# A nanobody against a CENP-V/GFA domain protein

The site on this CENP-V/GFA domain-containing protein from Dothideomycetes posed a mixed chemical problem. Small or nonpolar side chains lay on its strands, beside loops with polar groups and exposed backbone. A binder had to cover the former without depriving the latter of hydrogen-bond partners.

Target sequence: MEGGCFCGKVRYSVSGDPVAKALCHCLDCRKITGSTYSTNAIFPKDGFKLVSGTPKQHAVKADSGNTITSHFCGDCGSTMWRDGNAFPGMMVFKVGTFDDVNAFDKFKPGAELFAPERVSWVPEMEGAAQKKAMS

Starting nanobody: QVQLVESGGGLVQAGGSLRLSCAASGFKSEILYMAWYRQAPGKEREWVAAIFVAFDEIKYADSVKGRFTISRDNAKNTVYLQMNSLKPEDTAVYYCYVEDDGGYWGQGTQVTVSA

Computed backbone of the complex, before any changes:
Amino acid sequence: MEGGCFCGKVRYSVSGDPVAKALCHCLDCRKITGSTYSTNAIFPKDGFKLVSGTPKQHAVKADSGNTITSHFCGDCGSTMWRDGNAFPGMMVFKVGTFDDVNAFDKFKPGAELFAPERVSWVPEMEGAAQKKAMS
Amino acid sequence: QVQLVESGGGLVQAGGSLRLSCAASGFKSEILYMAWYRQAPGKEREWVAAIFVAFDEIKYADSVKGRFTISRDNAKNTVYLQMNSLKPEDTAVYYCYVEDDGGYWGQGTQVTVSA
Repeated sequence: MEGGCFCGKVRYSVSGDPVAKALCHCLDCRKITGSTYSTNAIFPKDGFKLVSGTPKQHAVKADSGNTITSHFCGDCGSTMWRDGNAFPGMMVFKVGTFDDVNAFDKFKPGAELFAPERVSWVPEMEGAAQKKAMS
Repeated sequence: QVQLVESGGGLVQAGGSLRLSCAASGFKSEILYMAWYRQAPGKEREWVAAIFVAFDEIKYADSVKGRFTISRDNAKNTVYLQMNSLKPEDTAVYYCYVEDDGGYWGQGTQVTVSA
């Protein structure tokens, strides 16, 4: 799977199958995406390659003490993936930054994280596991 | 306090088997993620196998698929790594990792595979 930021300056590839696919309704994801939720595919970092460009990073510390880092294009602002020490060696890709026009269909979520935070006019996704927090 | 105690490492010949155990205690909440990592001399720590509890998913690194099996015993709060068909390149310190409202590492157990 190939992907990148909106302006095309940062390009990446990720190979293999995702270990998890989820919507996240948490408040951080709303701020990061400017949307009601984020759509995520989680891959081991082993298949990741930065093809061109250099993303910027923004790290935050969660109440658990875990660090979570957003990787984004410094020119256009697109957040492409997040990683952290909660799931060492894993990368959480924003599916909307994949190039494949069918990427959202390919990576249909199997779970909704922070489901109690779901905005009232967004329906529950049929067939997805409903989680109170991140798995 | 969360504590992780690893055991089962040792010296084994290529083609042999070992079973690693990780006994976990002192949890704050439900365990959401259980995994094995390894670190060979001069290399970074790498992911080997994981149980993603929330998704009912078990996943393996490509280098160990078909040879290693991760499992858990919920009654004993123990995570296992059955390692079969061992190769010299599997030589490393193996670490248990648990995510339970914070990440916790074991101290590591040495696995050495001789040719």

All structures and binding outcomes here came from computation, not measurement. Residues are numbered sequentially along each chain, not by an antibody scheme. Every swap was made in the nanobody, and each variant was compared with the incumbent, the best design up to that point.

## CDR3 and CDR2 across the loops and strands

E99D shortened a CDR3 glutamate that hydrogen-bonded to target N66 and lay against A86. Predicted affinity fell, and no reliable pose emerged. Aspartate kept the charge but may have lacked the reach.

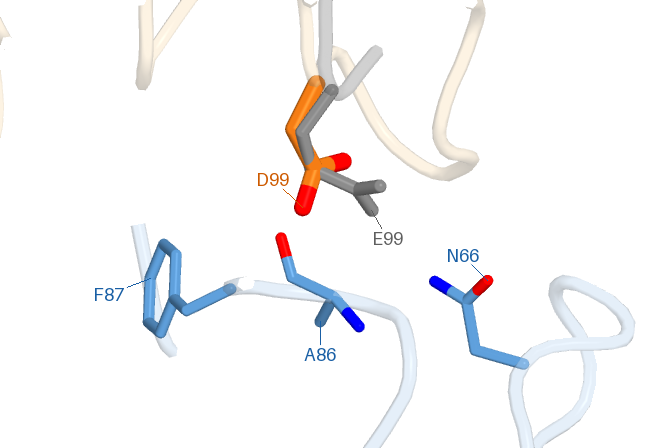
E99D near target N66, A86 and F87, with the old side chain in gray, the new one in orange and target residues in blue. In every panel, a dashed line is a polar contact in that particular model; the text goes by what most predictions agree on, which may be fewer bonds.

F52R+E99N replaced the same glutamate along with a CDR2 phenylalanine resting on target V19. This variant came out far behind in the prediction. Its placement was uncertain, and the pair alone could not show which swap was responsible.

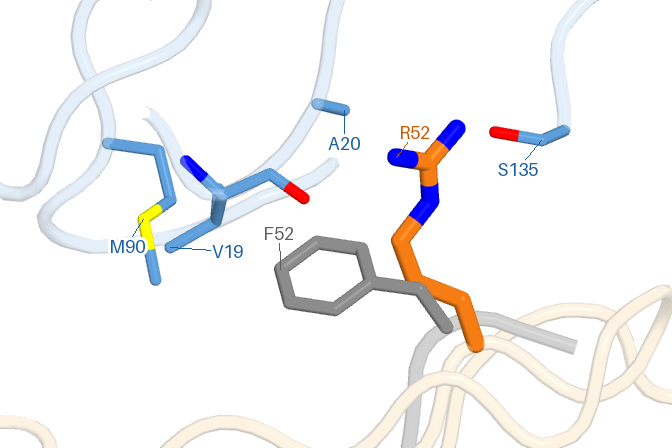
F52R, with the variant laid onto the earlier pose, near target V19, A20, M90 and S135.

K59R exchanged one positive side chain for another where CDR2 met target V19. Predicted affinity held about level. Arginine still touched V19, while binder F52, F55 and E99 gained contacts and Y97 lost its hydrogen bond to target A86. These shifts may have offset one another.

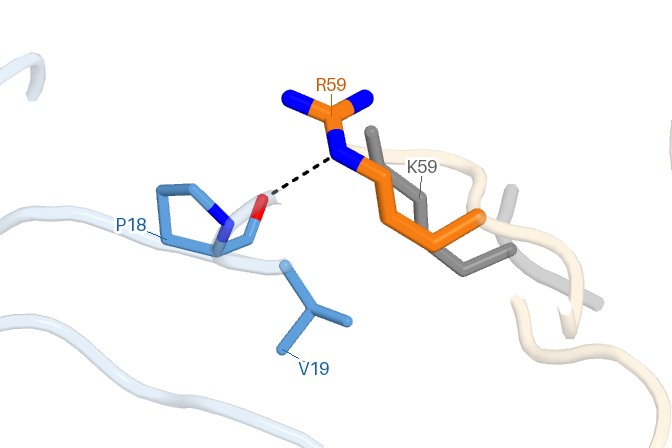
K59R beside target P18 and V19.

## CDR1 at the target's C-terminus

L32K put a charge in place of a leucine lying against S135, the target's last residue. The prediction barely moved, so the starting design remained the incumbent. Lysine kept the contact, suggesting that this spot was open enough to accept either chemistry.

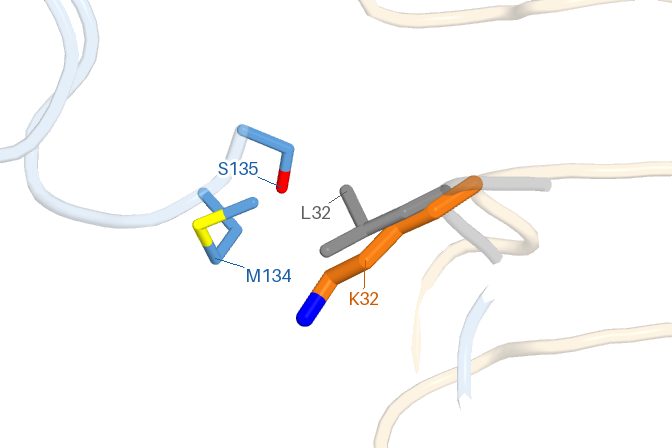
L32K beside target M134 and S135.

## The aromatic side chains

F52R, this time alone, replaced the ring on target V19. Predicted affinity dropped steeply, with no dependable pose. This swap was therefore enough to account for the earlier pair's decline, probably because a charged group suited the nonpolar surface poorly.

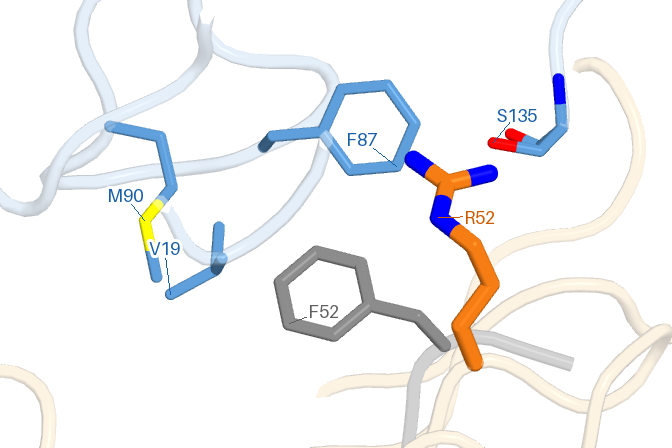
F52R on its own, laid onto the earlier pose, near target V19, F87, M90 and S135.

F55Y+E57N added a hydroxyl to the CDR2 ring covering target A20, A22 and A111, and neutralized a glutamate that only grazed V19. The pair came out behind in the prediction and could not be placed with confidence. A hydroxyl among alanines might have lacked a partner, but neither swap was tested alone.

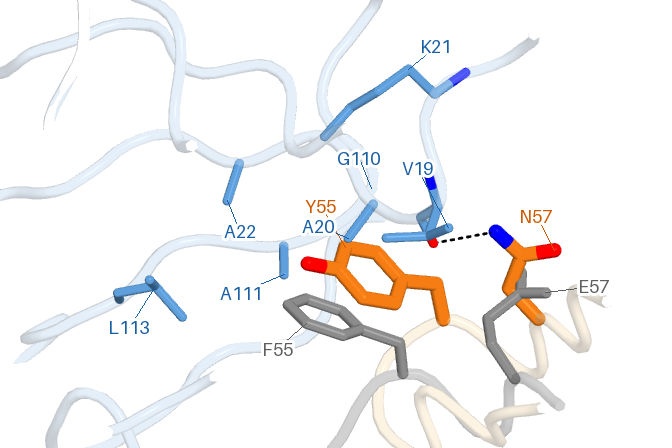
F55Y+E57N near target V19, A20, A22, A111 and L113.

Y97H altered a CDR3 tyrosine that hydrogen-bonded to the backbone of target N85 and A86 and packed against A86 and P88. A large fall in predicted affinity followed, and the pose became uncertain. The shorter histidine probably could not reproduce both the hydrogen bonds and the packing.

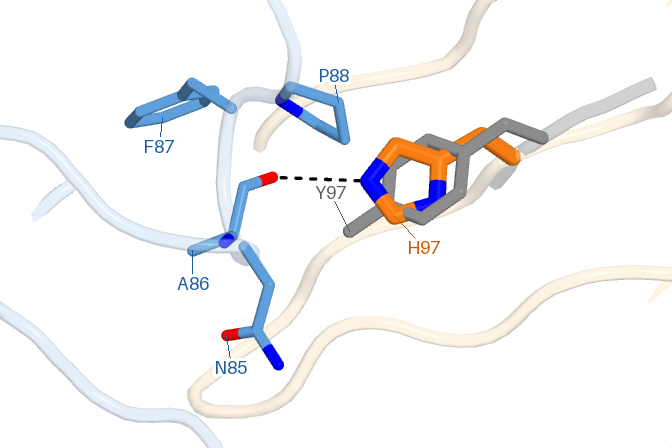
Y97H beside target N85, A86, F87 and P88.

## The edges of the contact patch

A54I enlarged a CDR2 alanine that touched target S135. Predicted affinity rose, making this variant the incumbent. Isoleucine reached target L113 and M134, its backbone hydrogen-bonded to K131, and binder F55 gained contact with target I42. The branched side chain seemed to fill nonpolar space that alanine had left empty.

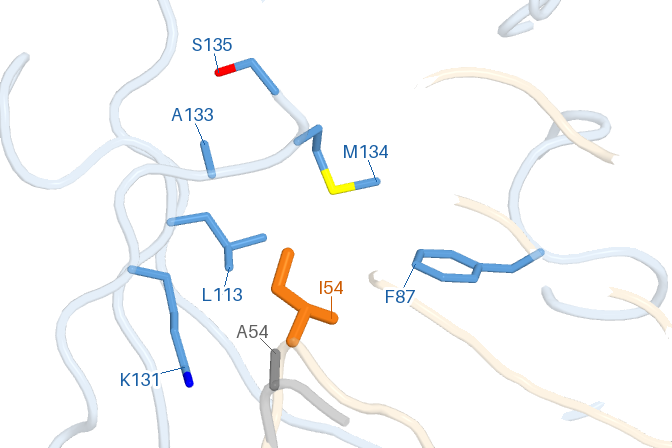
A54I among target F87, L113, K131, M134 and S135.

E99F, made on that background, replaced the glutamate that bonded to target N66 and touched A86. It came out ahead in the prediction and was carried forward. The ring lay against both residues, while the backbone of binder D101 picked up a hydrogen bond to N66. Nonpolar coverage apparently served better here, with N66 still finding a partner.

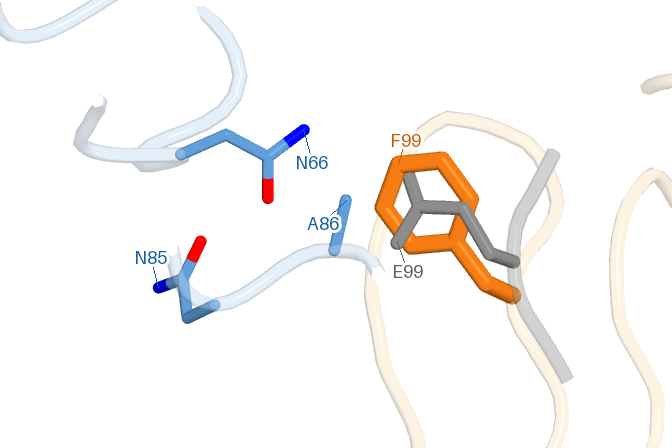
E99F beside target N66, N85 and A86.

L32K+K59I changed the leucine, by then against target M134, and the lysine on V19. With both swaps, predicted affinity rose, and the variant became the incumbent. K32 met target S135, I59 stayed on V19, and binder I54 and F99 both reached target F87. Binder F52 lost contact with target M90, and a salt bridge from binder E44 to target K45 disappeared. Isoleucine against valine was a plausible source of the gain, since L32K had been neutral earlier, but K59I was never isolated.

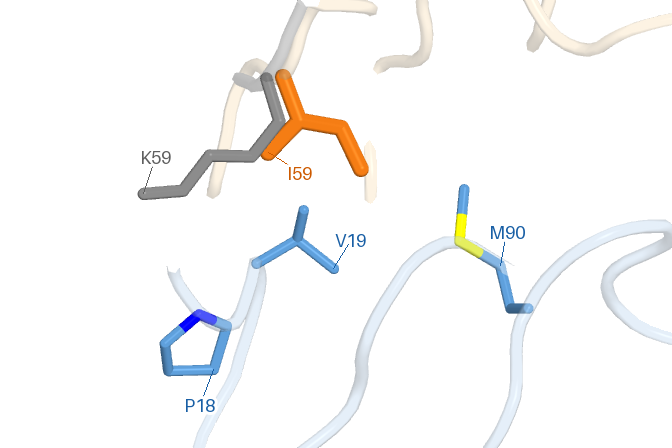
K59I near target P18, V19 and M90.

## Around F87 and the neighboring strands

F52M+Y97L replaced two rings: F52, now against target I42 and F87, and Y97, still bonded to the N85 and A86 backbone and touching A86 and P88. The prediction put this variant far behind, without a trustworthy pose. Both replacements were nonpolar, so ring shape or the tyrosine hydroxyl may have mattered, though their shares could not be separated.

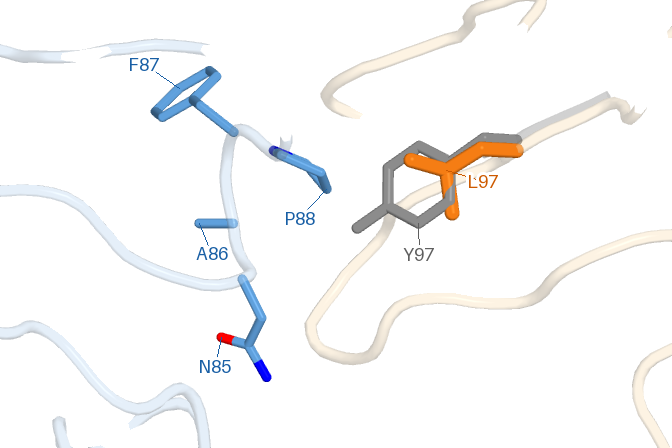
Y97L beside target N85, A86, F87 and P88.

F99G removed the side chain covering target N66, A86 and F87. Predicted affinity fell sharply. Glycine made no lasting contact, and binder I54 also lost target F87. The swap probably left a gap and may have loosened CDR3.

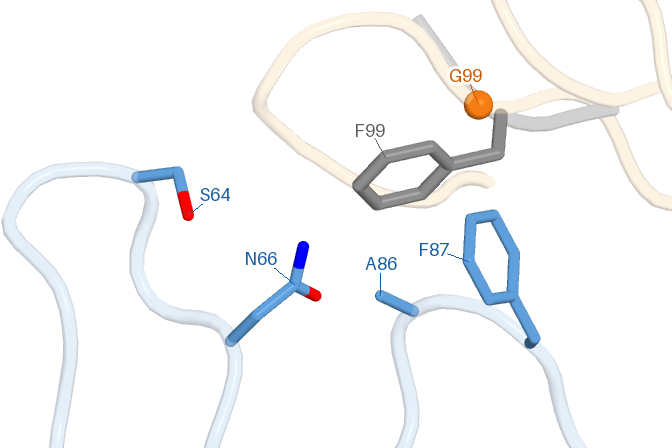
F99G near target S64, N66, A86 and F87.

F55L reduced the ring that now sat on target A20, I42 and L113. The variant came out behind in the prediction. Leucine merely brushed A20, A111, L113 and K131, and binder F99 lost target F87. It was probably too small to span this patch.

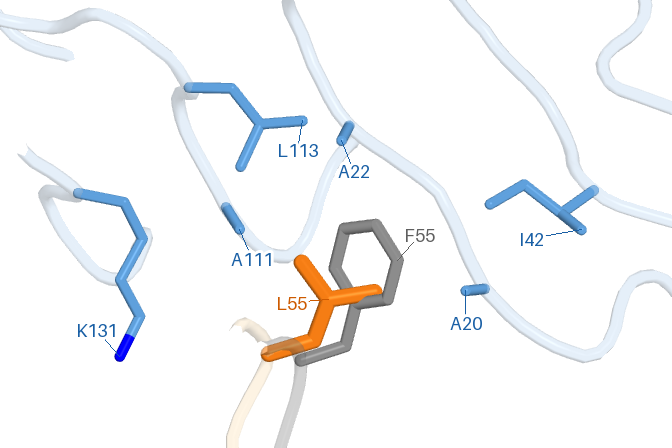
F55L among target A20, A22, I42, A111, L113 and K131.

F99L made the same exchange at the ring on target N66, A86 and F87. Predicted affinity was essentially unchanged, and the incumbent stayed. Leucine kept A86 and F87 but not N66, and the salt bridge from binder E44 to target K45 returned. Taken with the other swaps at 99, this suggested that nonpolar bulk mattered more than aromaticity.

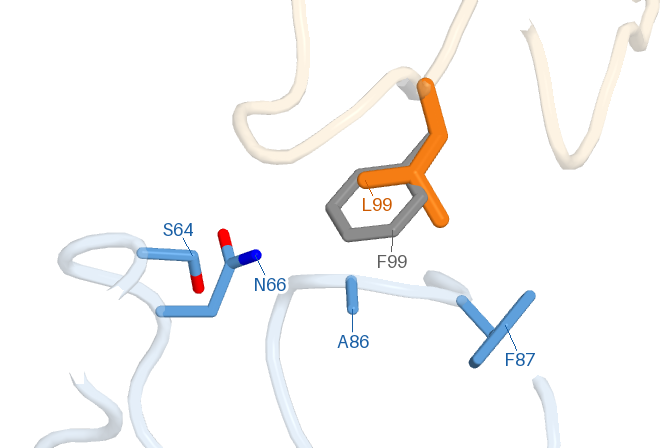
F99L near target S64, N66, A86 and F87.

K32S+Y33D changed the CDR1 residues touching target S135 and F87, respectively. Predicted affinity fell a long way, and no convincing pose remained. Trading a ring for a carboxylate beside F87 was the likelier cause, although serine's contribution was unknown.

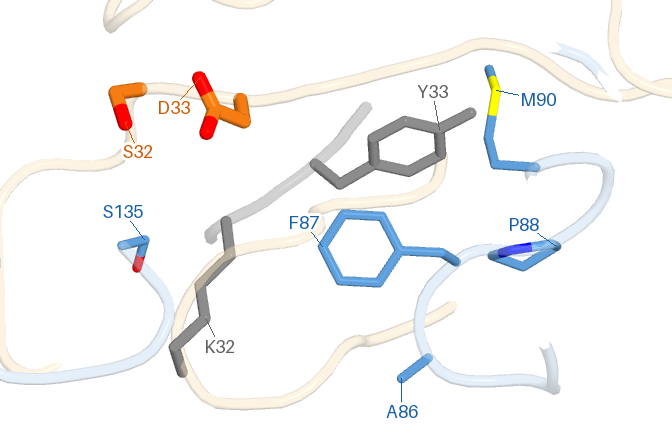
K32S+Y33D near target A86, F87, P88, M90 and S135.

## The assembled interface

The best design carried L32K+A54I+K59I+E99F. It came out far ahead of the start in the prediction, with a confidently modelled interface.

Final nanobody: QVQLVESGGGLVQAGGSLRLSCAASGFKSEIKYMAWYRQAPGKEREWVAAIFVIFDEIIYADSVKGRFTISRDNAKNTVYLQMNSLKPEDTAVYYCYVFDDGGYWGQGTQVTVSA

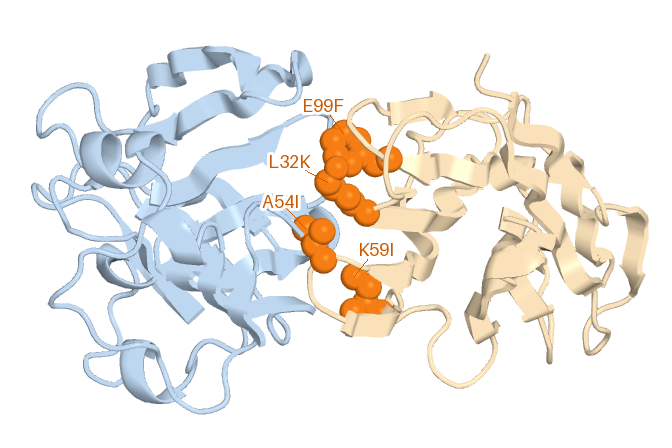
The whole final complex, with the target in pale blue, the binder in pale orange and side chains that differ from the start as orange spheres.

The predictions favored broad nonpolar coverage of the target's N85 to P88 loop and adjacent strands. Binder Y33, F52, I54 and F99 surrounded target F87, while Y97 bonded to the loop's backbone. Framework Y37 and W105 met target P88, and W47 met P44 and M90, though none of these was varied.

Among the side chains tried, the predictions preferred phenylalanine at binder positions 52 and 55, tyrosine at 97, isoleucine at 54, and phenylalanine or leucine at 99. On weaker evidence from paired swaps, they favored tyrosine at 33 and isoleucine at 59. Charge was accommodated at the margins, where binder K32 touched target S135 and binder D56 formed a salt bridge with target K131. The changes to avoid, as predicted, were arginine at 52, smaller side chains at 55 or 97, glycine or aspartate at 99, and probably an acid at 33.